# A nanobody on the helix and strand of a thioredoxin domain

The surface covered by this nanobody is a helix and a neighboring strand of a bacterial thioredoxin domain-containing protein. The helix offers charged, aromatic and polar side chains, while the strand offers backbone groups for hydrogen bonding.

Target sequence: MVRIDFFTKKDAEYSDYMRYIITNTLQEYGGEVTLNQIPENKATEEEISRYGIEVYPTIIVSGDNMDGFEKLEGMTRKADLINVMSMYDKK

Starting nanobody: QVQLQESGGGLVQAGGSLRLSCAASERITDDYLVGWFRQAPGREREFLAQIDWADGSTYYAESVKDRTTISRDNAKNTVYLEMNNLNADDTGIYFCAAVKLNRRLPGKVWQYWGQGTQVTVSS

A model of the two together, with the target as the first chain:
Amino acid sequence: MVRIDFFTKKDAEYSDYMRYIITNTLQEYGGEVTLNQIPENKATEEEISRYGIEVYPTIIVSGDNMDGFEKLEGMTRKADLINVMSMYDKK
Amino acid sequence: QVQLQESGGGLVQAGGSLRLSCAASERITDDYLVGWFRQAPGREREFLAQIDWADGSTYYAESVKDRTTISRDNAKNTVYLEMNNLNADDTGIYFCAAVKLNRRLPGKVWQYWGQGTQVTVSS
């Protein structure tokens, strides 16, 4: 199952746009996903260190019971998000 | 389960404005996104705007951003859509929708939908 962790910051450029890209993509995707929104002030130091969160917004795509993740920083197109999600959906 | 009810539709003159309301049956918490959509006869449902309940930040479809405002009244548990300079292409059924974040989503991200309110623009 695909997991999306969306690391956000209110004043960061593209945060609102990327939130829309996520909702628009998931509406079309149709598969079951876990979707988390993690504001900067709610992100744990472990999450930041694990994923190397350095800029906002950042989308982390992963799969349940899978090693690894894909990190998408800043402005990301719908097609790019779909491609990354497909890497984690098959398992 | 959140139930959504739109109001404020009806007949509007071209060049005029609309203000729609969407009331939720229970308190909307900070982990919600709320959006507005519309559907013209024979067309697919079109995204208009969304608002993040946590901080009030908004996003608008490019086609309507210059004349559209989404807003909320947290105390009234209500989201609004204002759109100015209406034309015939704005005729359709307007829907509000919501999703609760930070959970497993079973298929479609927008999980809660209102019944819709008709807006008809006359010349």

Numbering is sequential along each chain and follows no antibody scheme. All structures and binding effects described here are computed predictions, not laboratory measurements.

At the start, the binder's CDR2 loop faces the target helix around D16, R19 and Y20. CDR3 runs along target V33 to Q37, then returns to the helix at T23, L26 and Q27. Each variant carries a pair of edits to the binder and is compared with the baseline, the best design so far.

## The helix end and the strand edge

With T58A+K108N, predicted affinity rises. Position 58 in CDR2 only grazes target D16, as threonine or as alanine. In CDR3, K108 rests against target Q27, whereas the shorter, neutral asparagine hardly reaches it. The lysine contact therefore seems dispensable, although the contacts do not explain the gain. Both edits enter the baseline.

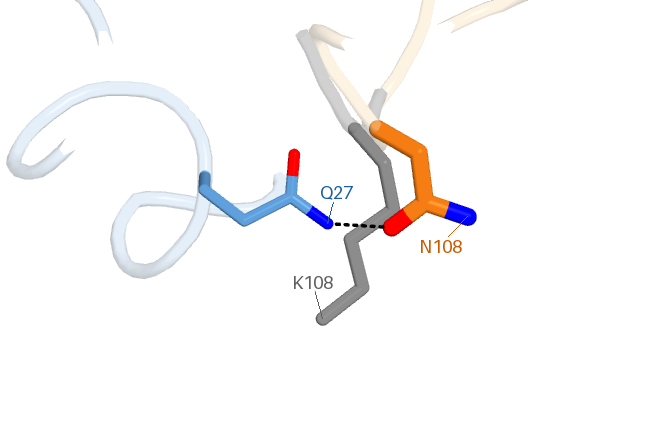
K108N beside target Q27, with the old side chain in gray, the new one in orange and target residues in blue. These views use one predicted model apiece and draw its polar contacts as dashes; the discussion ignores those that don't recur across predictions.

N102S+G107S, both in CDR3, is strongly disfavored by the calculation, which finds no reliable binding mode. In the baseline, N102 pairs its backbone with that of target L35 and also hydrogen-bonds to the backbone of Q37. G107 skims target L26, G30 and G31. Serine may be too short for the first role, or may restrict a turn that needs glycine in the second.

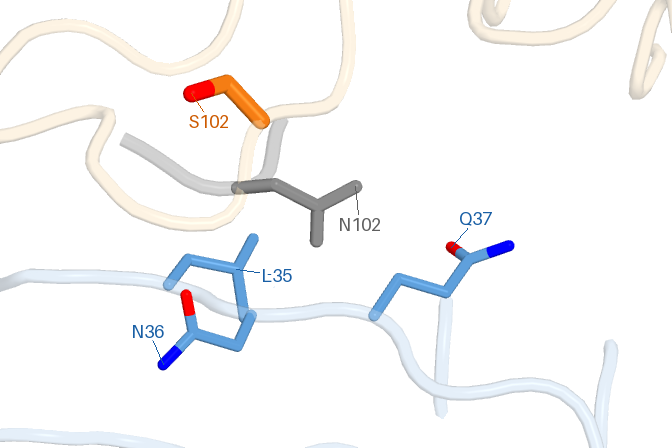
N102S with target L35, N36 and Q37.

For L33G+V109P, predicted affinity falls sharply, and the model cannot place the binder with confidence. L33 in CDR1 normally leans on target R19, and glycine has no side chain to do so. V109 covers target T23, L26 and Q27 and makes a backbone hydrogen bond to Q27. Proline, constrained and lacking an amide hydrogen, could distort this stretch.

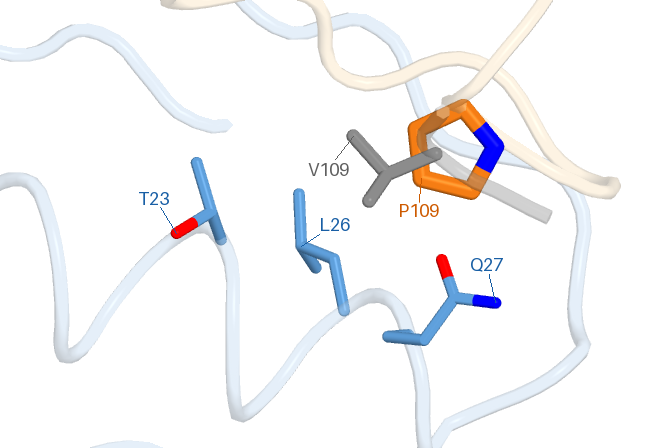
V109P, laid onto the earlier design's pose, with target T23, L26 and Q27.

The calculation favors S57G+R103G. Position 57 stays at the margin of target D16 and R19. G103 keeps the arginine's backbone pairing with target L35 and adds a backbone hydrogen bond to N36, suggesting that the main chain is what counts here.

Elsewhere, binder L101 gains a backbone pairing with target Q37, and D55 settles against target K10 while nearing the like-charged D16. N102 loses its bond to Q37, and W110 loses its packing on target T23 and its bond to Q27. The benefit cannot be assigned to either glycine alone, and both are carried forward.

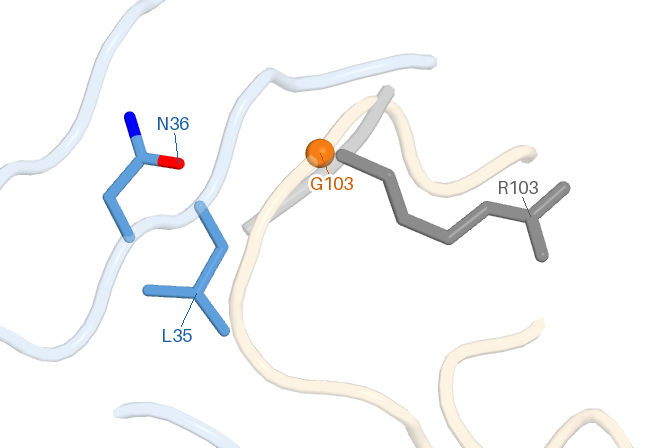
R103G with target L35 and N36.

## The helix around R19 and Y20

L33F+G57Y brings a steep fall in predicted affinity, with no dependable complex. Binder L33 lies against target R19, and G57 sits just off R19 and D16. Aromatic rings at both positions may crowd the same part of the helix.

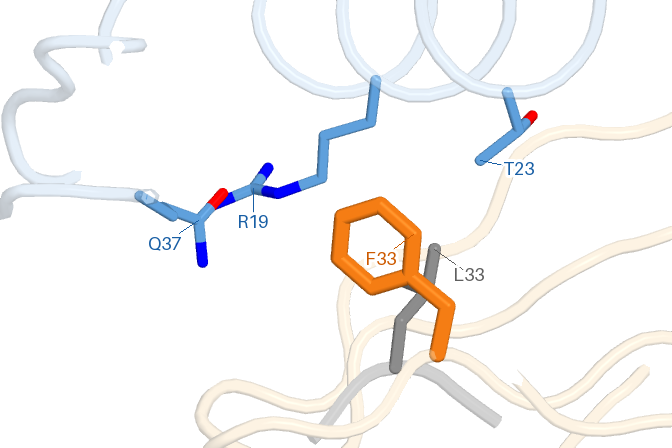
L33F with target R19, T23 and Q37.

Y59R+L105F is also heavily disfavored by the calculation, and its placement is uncertain. The baseline's Y59 spreads over target D16, Y17 and Y20, a patch that a flexible, charged arginine would probably cover less well. L105 pairs with the backbone of target V33 and nestles against L35, where a rigid phenyl ring may not fit.

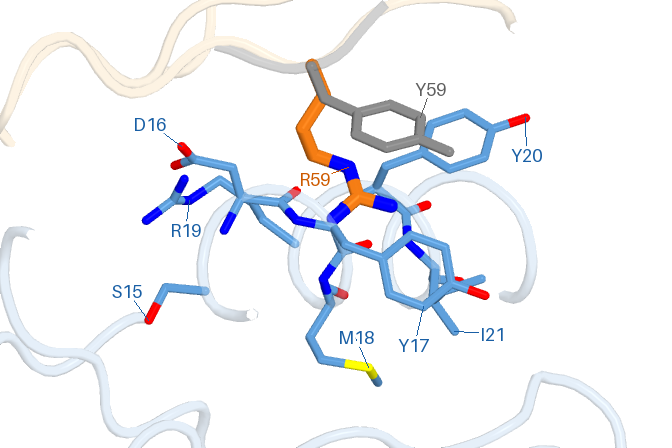
Y59R, laid onto the earlier design's pose, with the target segment from S15 to I21.

## The side chains facing L35, T23 and Y17

Predicted affinity rises with L101I+V109I. I101 retains the leucine's packing on target L35 and Q37 but gives up the backbone pairing with Q37. I109, a carbon larger than valine, still covers target T23, L26 and Q27, without the backbone bond to Q27.

Binder N102 regains its bond to the Q37 backbone, and W110 returns to T23. Meanwhile D55 leaves target K10, G103 loses its bond to N36, and N108 loses a hydrogen bond it had formed to Q27. Since the gain comes despite these losses, a better nonpolar fit is a plausible cause. The two isoleucines join the baseline.

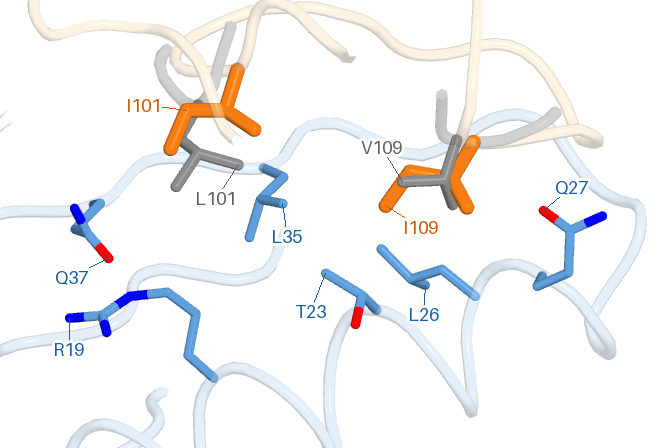
L101I+V109I with target R19, T23, L26, Q27, L35 and Q37.

G57V+Y59E sends predicted affinity far down and leaves no credible arrangement of the two proteins. Valine adds bulk where glycine only brushes target D16 and R19. Glutamate replaces the ring lying on target D16, Y17 and Y20 with a negative charge, which D16 may repel.

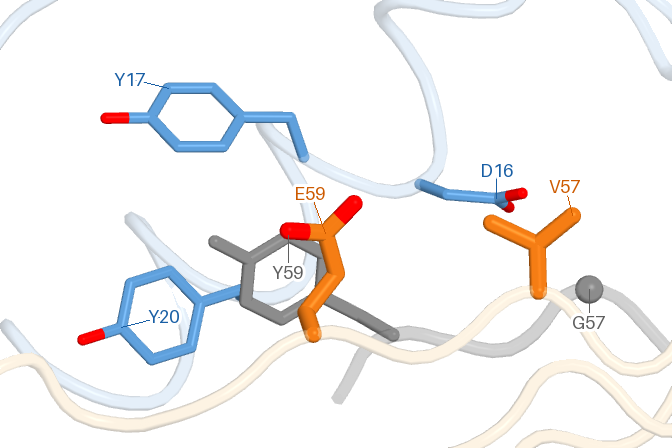
G57V+Y59E with target D16, Y17 and Y20.

The next variant, I101V+G103E, is disfavored by the calculation. The smaller V101 still reaches target L35 but no longer packs on Q37, while E103 keeps the backbone pairing with L35 and adds no contact. New packing of binder D55 on target K10 and of W110 on Q27 does not compensate. Thinner coverage of the strand could be responsible, as could the loss of glycine's flexibility.

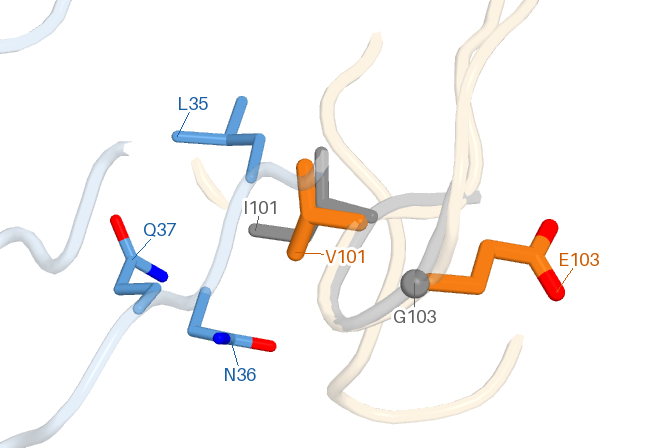
I101V+G103E with target L35, N36 and Q37.

With Y59F+I101N, predicted affinity falls a long way, and no binding mode is convincing. Phenylalanine keeps the ring that faces target D16, Y17 and Y20, removing only the hydroxyl. Asparagine puts a polar amide where isoleucine meets target L35 and Q37. Burying that amide against a leucine could be costly, so this result does not establish that the hydroxyl is essential.

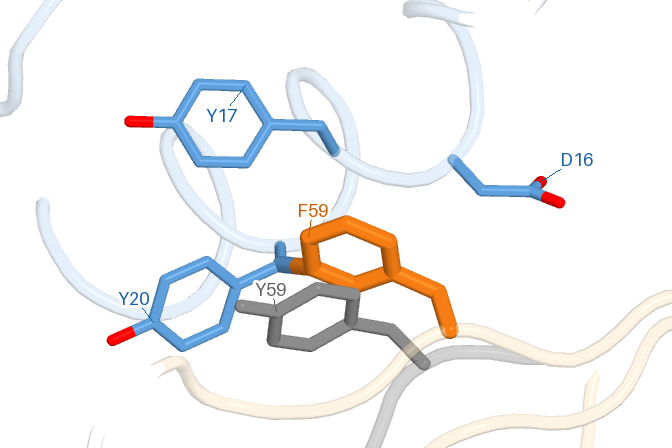
Y59F with target D16, Y17 and Y20.

## The charge at R19 and the turn near G30

D52T+I109L lowers predicted affinity. D52 in CDR2 forms a salt bridge with target R19 and a hydrogen bond to Q37, linking helix and strand. Threonine still touches and hydrogen-bonds to R19, but loses both the charge pairing and the Q37 bond. L109 meets the same helix residues as isoleucine, while binder W110 trades its packing on T23 for a hydrogen bond to Q27. The missing carboxylate is a likely contributor, though the leucine may share the cost.

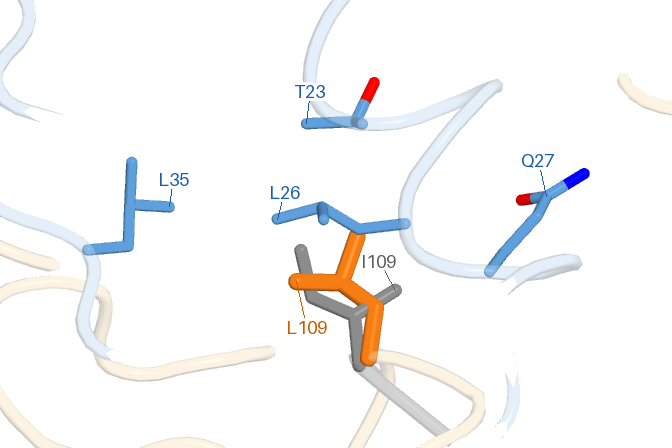
I109L with target T23, L26, Q27 and L35.

The calculation strongly disfavors G57P+G107L and offers no trustworthy complex. Both glycines make only glancing contact, G57 with target D16 and R19, and G107 with target L26 and G30 to E32. Light contact need not mean spare room: proline restricts the backbone, and leucine adds bulk where CDR3 passes the target's loop.

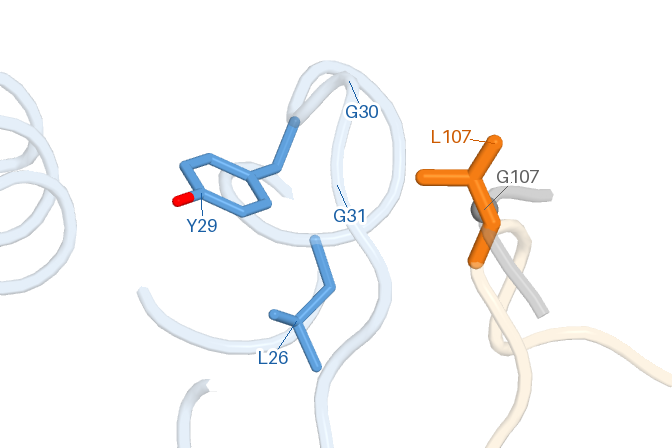
G107L with target L26, Y29, G30 and G31.

Predicted affinity falls for D52E+L105I. Glutamate preserves the salt bridge to target R19 and the bond to Q37, but its longer side chain brings negative charge close to target D16, even as binder D55 moves away from that residue. I105 keeps the leucine's backbone pairing with target V33 and its packing on V33 and L35. With so much retained, the cost may lie in charge placement or in the altered branching at 105.

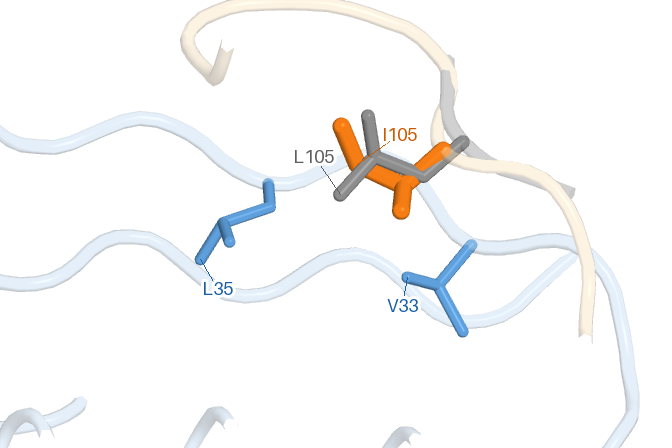
L105I with target V33 and L35.

## CDR3 between strand and helix

I101V+L105H is disfavored by a wide margin, with the calculation unable to settle on a complex. Valine shortens the side chain facing target L35 and Q37, and histidine brings a polar ring to the nonpolar V33 and L35. Because the earlier V101 variant kept a defined binding mode, suspicion falls mainly on the histidine.

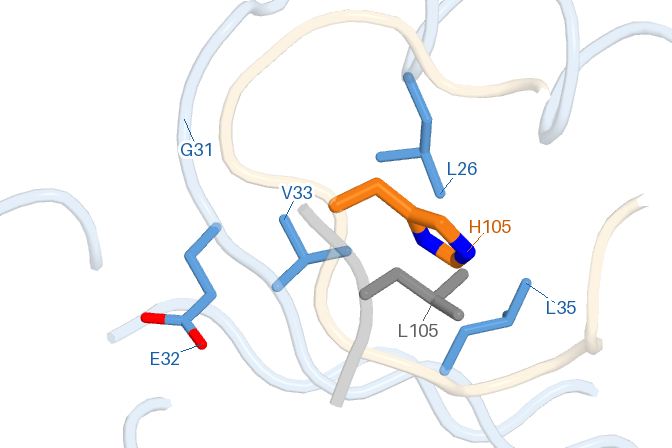
L105H, laid onto the earlier design's pose, with target L26, G31, E32, V33 and L35.

A large drop in predicted affinity follows I101V+W110H, again without a reliable placement. Besides trimming the side chain at the strand, this variant replaces the broad indole resting on target T23 with a smaller, more polar ring. The same comparison with the earlier V101 variant suggests that the tryptophan matters, perhaps also as a support for CDR3.

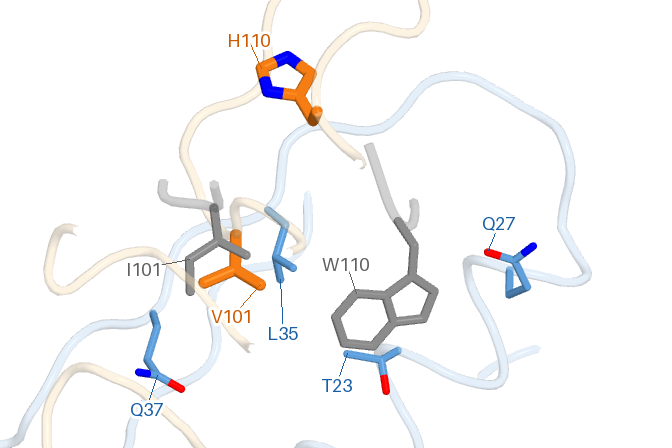
I101V+W110H, laid onto the earlier design's pose, with target T23, Q27, L35 and Q37.

I101L+I109F is disfavored by the calculation. L101 recovers the backbone pairing with target Q37 and still packs on it, but loses L35. F109 reaches across to L35 while keeping target T23, L26 and Q27. Binder D55 gains a salt bridge to target R19, and W110 gains packing and a hydrogen bond at Q27. The added contacts bring no net benefit, possibly because the ring disturbs the fit around L35.

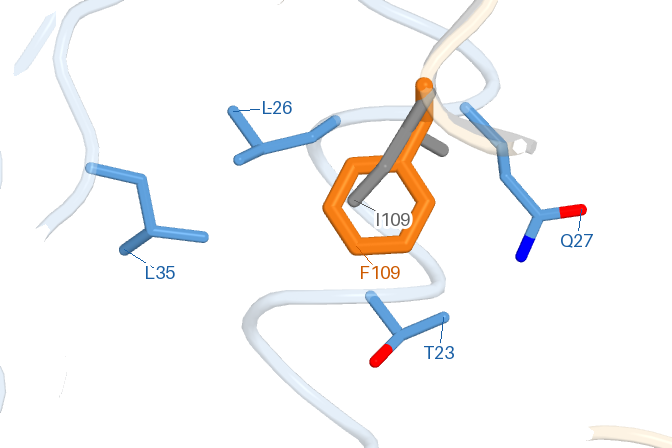
I109F with target T23, L26, Q27 and L35.

## The aromatic patch at Y17 and Y20

With Y59N+L105V, predicted affinity falls steeply, although a binding mode is still defined. N59 touches target D16 and Y20 and hydrogen-bonds to the D16 backbone, but no longer covers Y17. V105 keeps its backbone pairing with target V33 and its contact with L35, yet stops packing on V33. Binder I109 also slips off target Q27, and W110 off T23. The smaller side chains appear to loosen both ends of the interface.

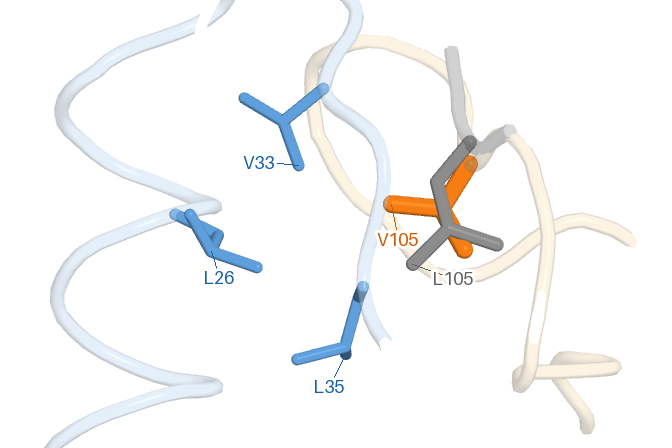
L105V with target L26, V33 and L35.

The calculation weighs heavily against Y59H+W110R and leaves the binder's position unresolved. Histidine offers a smaller, more polar ring to target D16, Y17 and Y20, and arginine replaces the indole on T23 with a flexible cation. Broad aromatic surface is reduced at two places along the helix, and either loss might suffice.

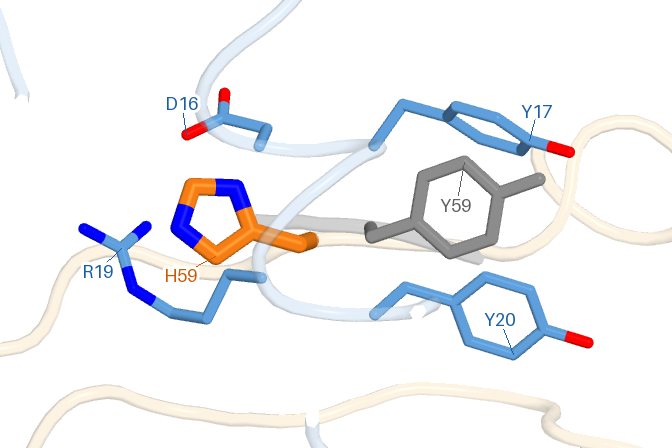
Y59H with target D16, Y17, R19 and Y20.

For Y59R+N102Y, predicted affinity falls greatly and no confident complex emerges. Arginine again displaces the ring over target D16, Y17 and Y20. Tyrosine replaces the compact asparagine that bonds to the backbone of target L35 and Q37, and its bulk may keep CDR3 from lying along the strand.

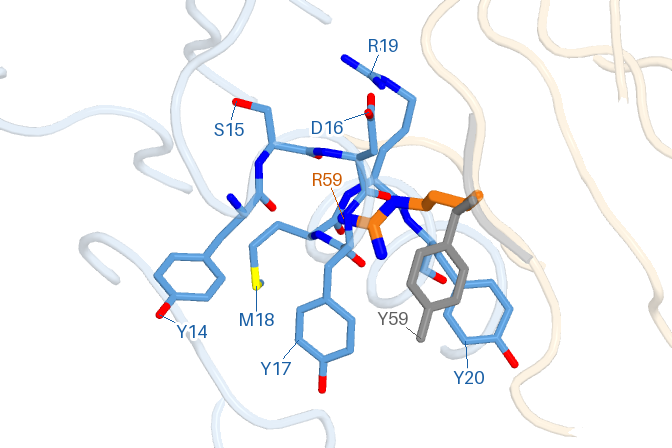
Y59R, laid onto the earlier design's pose, with the target segment from Y14 to Y20.

## The interface as a whole

The best design combines S57G, T58A, L101I, R103G, K108N and V109I. Its predicted affinity is far above that of the starting nanobody, and its interface is modelled with confidence.

Final nanobody: QVQLQESGGGLVQAGGSLRLSCAASERITDDYLVGWFRQAPGREREFLAQIDWADGGAYYAESVKDRTTISRDNAKNTVYLEMNNLNADDTGIYFCAAVKINGRLPGNIWQYWGQGTQVTVSS

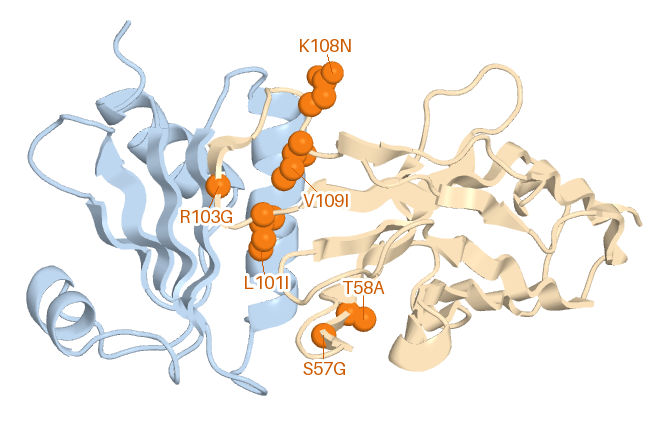
The final complex, with the target in pale blue, the binder in pale orange and side chains that differ from the start as orange spheres.

Along the target strand, the predictions favor backbone pairing through binder positions 102, 103 and 105, with a compact asparagine at 102 and glycine at 103. Aliphatic side chains complete the fit: isoleucine at 101 against target L35 and Q37, leucine at 105 against V33 and L35, and isoleucine at 109 against T23, L26 and Q27.

On the helix, they favor binder Y59 over target D16, Y17 and Y20, W110 on T23, and both L33 and the short acidic D52 at R19. Every variant replacing Y59 is strongly disfavored, though each carries another edit. Binder F47 and Q50 on target Y20, and the salt bridge from R104 to target E32, persist but are untested.

Because the edits come in pairs, these preferences remain inferences. The predictions argue against bulky or rigid residues at 57, any departure from glycine tried at 107, polar or aromatic replacements at the aliphatic positions, and additional negative charge near target D16. They favor side chains of closely matched size and shape over those that simply make more contacts.